The target is a bacterial 2-amino-thiazoline-4-carboxylic acid hydrolase.

Target sequence: MTQQPREGVADETGVNGETLGILARRRIEAEIIKPIYEILKRDFGIERAQAVIAEAVRGAAIDAGRQFAAREPNGTSIASFVALQVLWEKDDALEVETLRADDEAYDYNVHRCAYAEMYHAMGLGEIGHLLSCARDAEFISGYDPRVELTRTSTIMQGGKRCDFRYRMRDAKPAEPDQSAKSAEERAND

Starting minibinder sequence: NKKKKRKLKRKKIFLISFLRNQHGIDPDKVSSLLSTEEAINKVYKELVDYFDNGDSEEVLKALLSLQ

Co-folded model of the target and the binder:
């Protein structure tokens, strides 16, 4: 049996052999999506054009979630999801205030979003939320369907911050473990 | 510097979560070893490299070198 036929895992690395952060990946995707969107918008109108983009991105987000989940040696959890987010923050892409990170909940606020800045600079402000923000709920559904995202505001669509609130399904509002600290509490030391 | 403290806290959270998930390392032990900016950044570099090479053992080795 031959080696894994696809070199895509190796091709996901940058010029120096580094894995691309998500910001760099989104820029590459956006560079080709922009002319496609302009053509769709010109020929079919803005509503149809955005529906096409939204459908494609939703499918890609679910698939990405599944691919990351498949690489977890011990299955998925809040802890595994927290750890993989290094890729989303690579290249100083986000300024994050972590509020809670335990086995039942993961809460954080984003105060600066380089994805939003990038899309605005590219002239893609009207679909930036489709290219990035809309992925988040779909990604987690592919990654660990027990986890639900609630978010009421995003910087991409003009909010002051993004309020990410992930919850393990059917979990009650968390109370601190009296015998052990959460990851967020331990990081305060 | 509030922004710098948030970044260090964020890195520490990633490291605690990763080492617990991948190697079952006691979060309290991880937190105690990651007591300085230098320690956090040293181990965090290996975590970033993990996404390039898949070698979670190098993250563990970097943490344990702080003992």
């Amino acid at each position: 049996m031959t080696q894994q036929p696809r070199e895509g895992v190796a091709d996901e690395t940058g010029v120096n052999g580094e894995t691309l952060g998500i910001l760099a990946r989104r820029r590459i995707e956006a560079e080709i999506i922009k002319p496609i969107y302009e053509i769709l918008k010109r020929d079919f109108g803005i509503e149809r054009a955005q529906a096409v983009i939204a459908e494609a991105v939703r499918g890609a987000a679910i698939d990405a979630g599944r691919q990351f989940a498949a690489r977890e040696p011990n299955g998925t959890s809040i802890a595994s999801f927290v750890a993989l987010q290094v890729l989303w923050e690579k290249d100083d892409a986000l300024e994050v205030e972590t509020l809670r990170a335990d086995d039942e909940a993961y809460d954080y606020n984003v105060h600066r979003c380089a994805y939003a800045e990038m899309y605005h600079a590219m002239g893609l402000g009207e679909i930036g939320h489709l290219l990035s923000c809309a992925r988040d709920a779909e990604f987690i559904s592919g990654y660990d369907p027990r986890v639900e995202l609630t978010r009421t505001s995003t910087i991409m669509q003009g909010g002051k911050r993004c309020d990410f609130r992930y919850r393990m399904r059917d979990a009650k509002p968390a109370e601190p473990d009296q015998s052990a600290k959460s990851a967020e509490e331990r990081a305060n030391d | 510097n509030k922004k710098k403290k948030r970044k260090l806290k964020r890195k520490k959270i990633f490291l605690i979560s990763f080492l617990r998930n991948q190697h079952g390392i006691d979060p309290d032990k991880v937190s105690s070893l990651l007591s300085t900016e230098e320690a956090i950044n040293k181990v965090y570099k290996e975590l970033v490299d993990y996404f390039d090479n898949g070698d979670s053992e190098e993250v563990l080795k970097a943490l344990l070198s702080l003992q």

All structures and binding outcomes here are predictions from a modelled interface, not measurements.

What happens when the starting design, the first reference, takes K to Y at position 9, Q to N at position 22 and D to W at position 28? Predicted binding is greatly reduced. K9 in the binder's first helix and D28 in its second form salt bridges with target E184 and R186. Y9 instead lies against target T98 and A183, W28 finds no steady partner, and N22 only grazes target P73. The binder shifts, perhaps because those charge pairs helped position it.

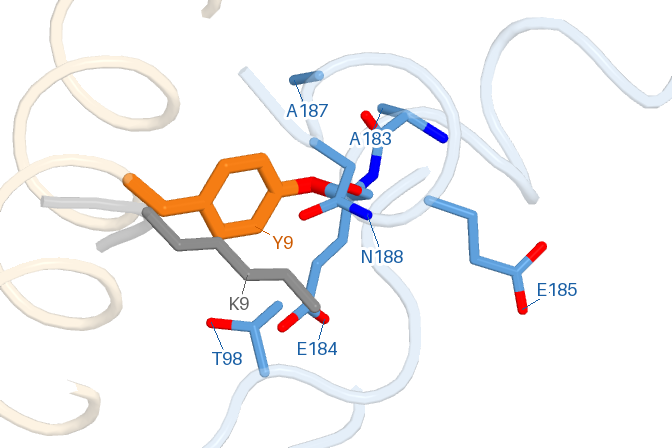
K to Y at binder position 9 beside target T98, A183 and E184, with the old side chain gray, the new one orange and target residues blue. Here and below, any dashes link polar atoms that lie close in one sampled model; some don't hold up in repeat predictions, and the text doesn't count them.

How does a mutant with Y to replace K in the first helix fare, namely K to Y at position 3, together with F to Q at position 14? The modelled interaction gets stronger, and this mutant becomes the reference. Y3 gives up a salt bridge with target E95 but still rests against it. Q14 keeps the phenylalanine's contact with target V82 and V86 and adds hydrogen bonds to E89 and the V82 backbone. An amide plausibly suits this partly polar helix face, though neither substitution is tested alone.

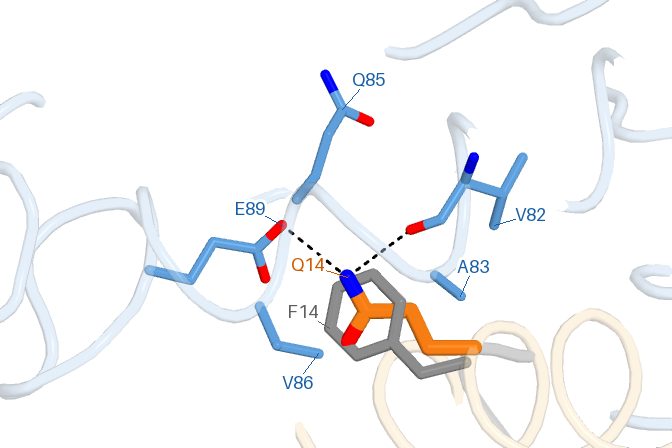
F to Q at binder position 14, with target V82, V86 and E89.

What follows from K to L at position 9, R to K at position 10 and F to L at position 18? Predicted binding falls sharply, with no reliable bound arrangement. In the reference, binder R10 pairs with target E89 and hydrogen-bonds to Q85, T98 and Y106, while K9 bonds to target N188 and F18 covers A83. Which change matters most is unclear.

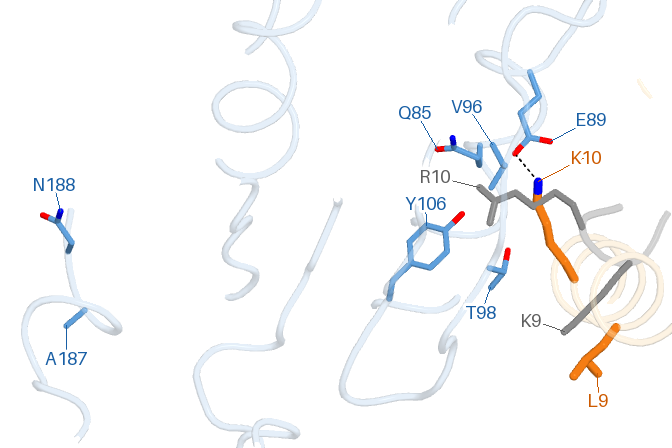
R to K at binder position 10 and K to L at position 9, with target E89, T98 and N188.

What about R to Y at position 10 with Q to L at position 14? The modelled interaction is much weaker. Y10 still touches target E89 and V96 and bonds to the Q85 backbone, but the salt bridge is gone. L14 keeps the valine contacts without any hydrogen bonding. Leaving target E89 without these polar partners is a likely cost.

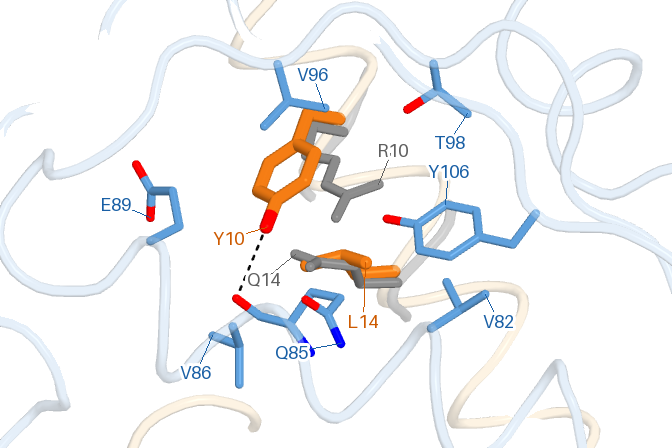
R to Y at binder position 10 and Q to L at position 14, with target V82, Q85 and E89.

How does the reference respond to R to Q at position 10 and Q to G at position 22? Predicted binding drops steeply, and the model cannot place the binder with confidence. Glycine removes the side chain that meets target P73 and may loosen the first helix, while glutamine removes a charge beside target E89. This mutant cannot separate the effects.

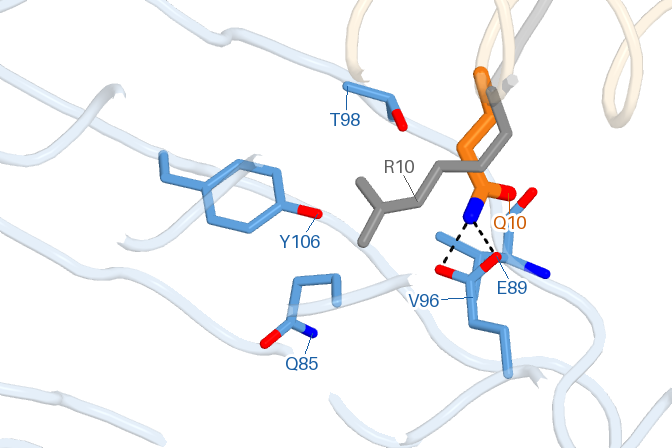
R to Q at binder position 10, with target E89, V96 and T98.

What comes of R to W at position 6, Q to R at position 22 and D to E at position 52? The modelled interaction weakens greatly. W6 lies along the target strand at V96 and E97 but loses the salt bridge to E95. In the binder's third helix, E52 abandons hydrogen bonds to target T19 for a salt bridge with R25. R22 pairs with target E72, yet these new charge pairs apparently do not repay the losses.

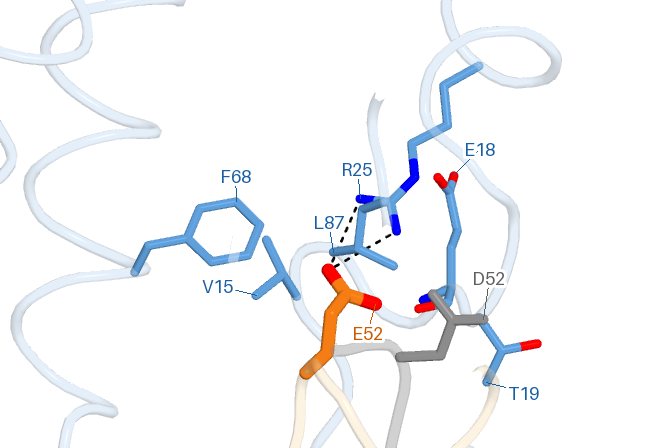
D to E at binder position 52, with target E18, T19 and R25, the old binder laid onto the new pose.

And if R to W at position 6 and D to E at position 52 come with I to T at position 13? Predicted binding is again far lower, now without a dependable pose. Binder I13 normally sits among target T98, A183, E184 and A187, where the smaller, polar threonine may fit less well. The repeated pair of substitutions is also suspect.

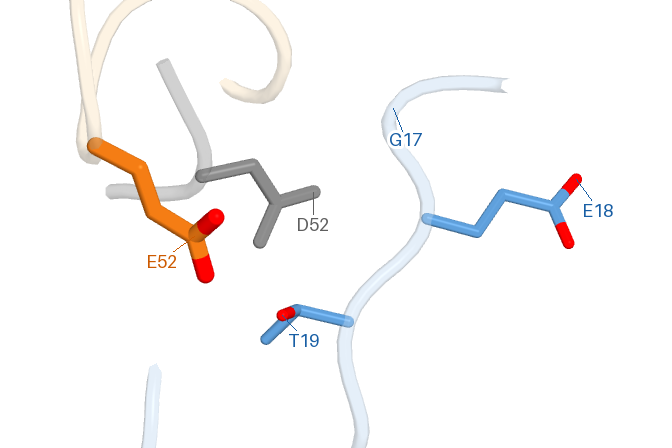
D to E at binder position 52, with target E18 and T19, the mutant laid onto the earlier design's pose.

Where do Y to F at position 3, I to R at position 13 and S to L at position 17 lead? Predicted binding is reduced. F3 hardly reaches target E95. R13 gains a salt bridge with target E184, and L17 extends beyond A79 and V82 to A183. Elsewhere, binder N21 and D52 lose hydrogen bonds to target S77 and the T19 backbone, so the bulkier residues may disturb the overall fit.

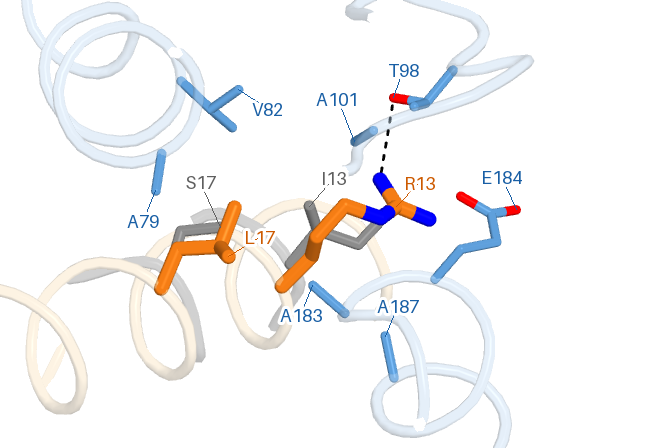
I to R at binder position 13 and S to L at position 17, with target A79, V82, T98 and E184.

What is the effect of R to F at position 10 and D to Y at position 52? The modelled interaction gets much weaker. F10 touches target E89 and V96 but cannot reproduce the arginine's hydrogen bonds. Y52 meets target T19, L87 and K90 without the aspartate's bonds to T19. Both sites trade polar bonds for ring contact, apparently a poor exchange.

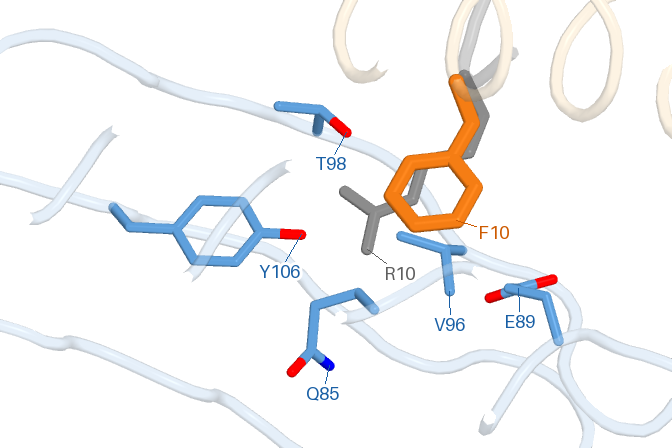
R to F at binder position 10, with target E89, V96 and T98.

How do Q to N at position 14, N to Q at position 21 and L to I at position 47 turn out? Predicted binding suffers a large drop. N14 touches only target V86, seemingly too short to bond with E89. Q21 adds bonds to the target loop at N74 and G75, and I47 in the third helix keeps contact with V86. The shortening at position 14 is the clearest loss, though it is not isolated.

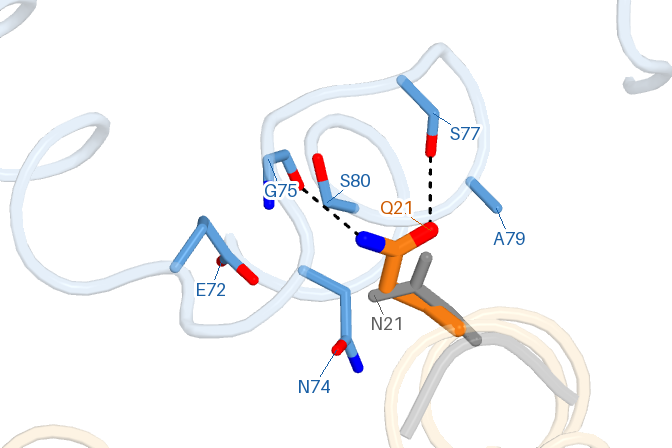
N to Q at binder position 21, with target N74, G75, S77 and S80.

What results from R to N at position 6, R to H at position 20 and V to P at position 48? The modelled interaction is far weaker, and the binder moves. Neither N6 nor H20 holds a steady contact, erasing salt bridges to target E95 and D103. P48 newly touches target T19, L20 and K90, but proline may distort the third helix.

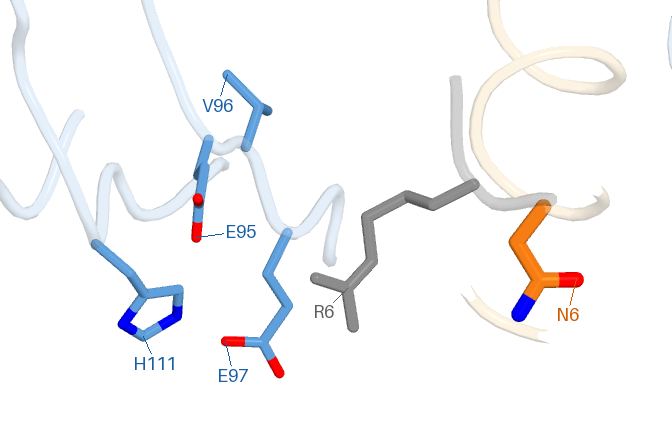
R to N at binder position 6, with target E95, V96 and E97.

What does I to R at position 13 do alongside Y to V at position 44? Predicted binding is greatly reduced, and no trustworthy complex emerges. Binder Y44 reaches from the third helix to target V86, which valine may be too short to do. R13 allowed a pose earlier, casting some suspicion on V44 or the combination.

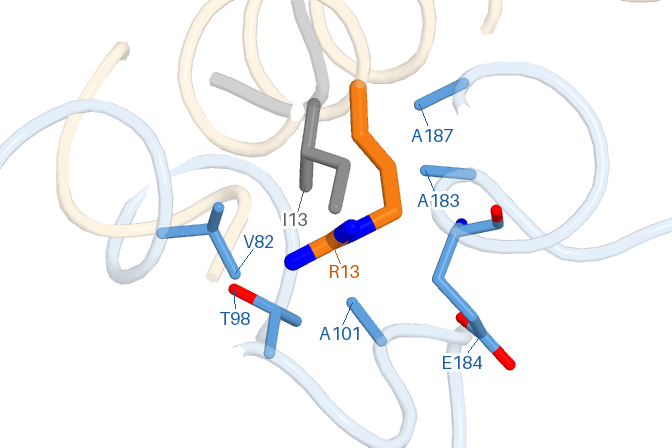
I to R at binder position 13, with target T98, A183 and E184, the mutant laid onto the earlier design's pose.

How does the design take R to H at position 6 and R to V at position 10? Predicted binding declines steeply, leaving the binder's placement uncertain. These arginines, a helical turn apart, pair with target E95 and E89. Their shorter, largely uncharged replacements probably cannot hold this acidic patch.

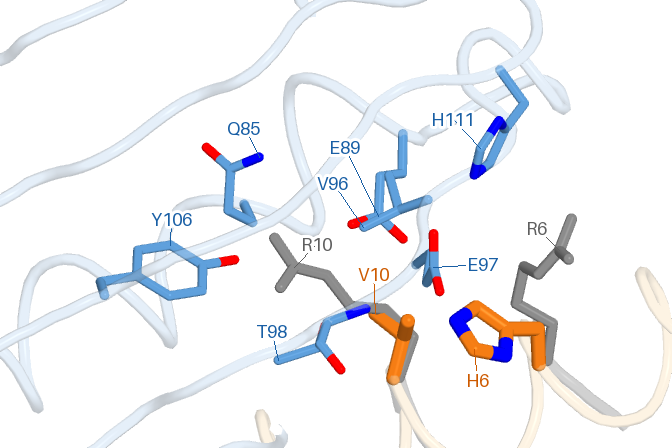
R to H at binder position 6 and R to V at position 10, with target E89, V96 and E97.

What happens with Q to H at position 14 and V to T at position 48? The modelled interaction gets weaker. H14 retains the target valines and the hydrogen bond to E89, but not the bond to the V82 backbone. T48 merely brushes target V86, and binder N21 switches from target S77 to E72. These small changes do not clearly explain the result.

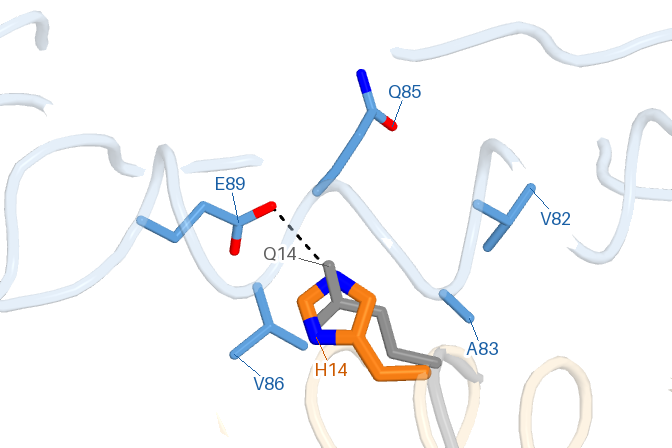
Q to H at binder position 14, with target V82, V86 and E89.

What about R to Q at position 10, S to A at position 17 and N to H at position 21? Predicted binding is improved, making this the new reference. Q10 lacks the salt bridge but hydrogen-bonds to target E89 and T98. A17 keeps contact with target A79 and V82, and alanine favors helices. H21 keeps the bond to target S77 and adds T76 contact and a bond to the G75 backbone, while binder Q22 now bonds to E72 and N74. A better grip on this loop may explain the gain, but credit stays shared. Q10's earlier poor showing probably depended on its partner, G22.

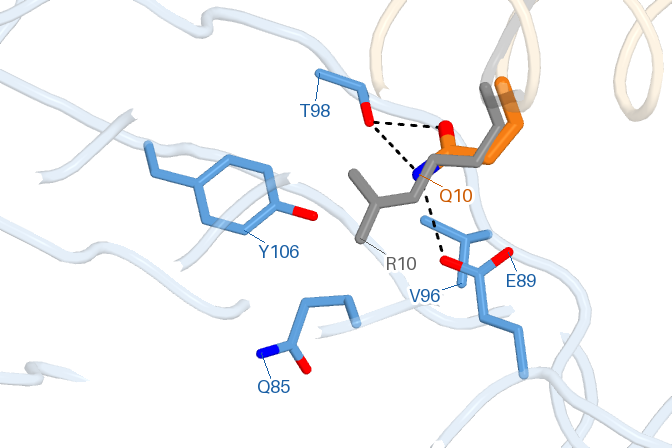
R to Q at binder position 10, with target E89, V96 and T98.

How does this reference fare with Y to S at position 3, R to A at position 6 and I to Y at position 13? Predicted binding is reduced. S3 and A6 lose steady contact with the target, giving up a hydrogen bond to D92 and the salt bridge to E95. Y13 bonds to the backbone of target T98 and E184, which seemingly cannot offset releasing the start of the helix.

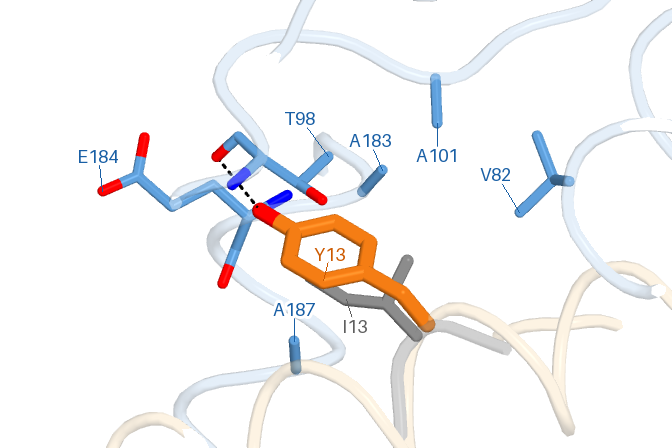
I to Y at binder position 13, with target T98, A183 and E184.

The best design carries Y3, Q10, Q14, A17 and H21, with a confidently modelled interface and far stronger predicted binding than the start.

Final sequence: NKYKKRKLKQKKIQLIAFLRHQHGIDPDKVSSLLSTEEAINKVYKELVDYFDNGDSEEVLKALLSLQ

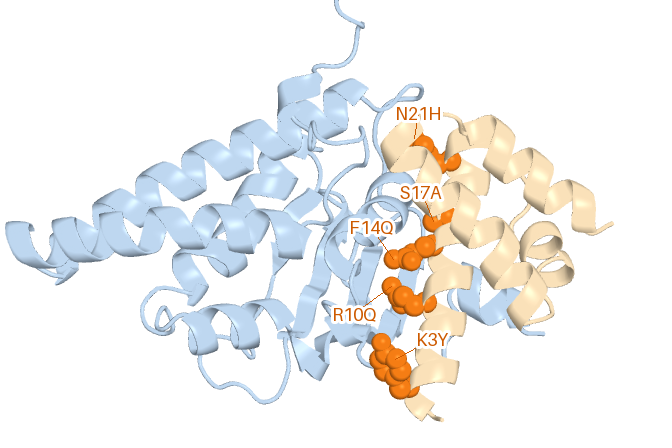
The final complex, with the target pale blue, the binder pale orange and side chains that differ from the start as orange spheres.

The predictions favor a first helix that matches the target's acidic groups with long polar side chains: Y3 by target D92 and E95, R6 and R20 paired with E95 and D103, and Q10 and Q14 bonding to E89. Between them, binder I13, a small A17 and F18 cover target T98, A79, V82 and A83, while H21 and Q22 hydrogen-bond to the loop from E72 to S77. In the third helix, the models favor keeping Y44, L47 and F51 against target L84, V86 and L87, with the short D52 bonding to T19.

Since substitutions always came in groups, the cautions are inferences. The predictions disfavor replacing R6, putting aromatic or nonpolar residues at position 10, shortening Q14 or removing its amide, enlarging D52, and introducing glycine or proline at positions 22 and 48. New contacts seldom appear to compensate for losing established polar ones.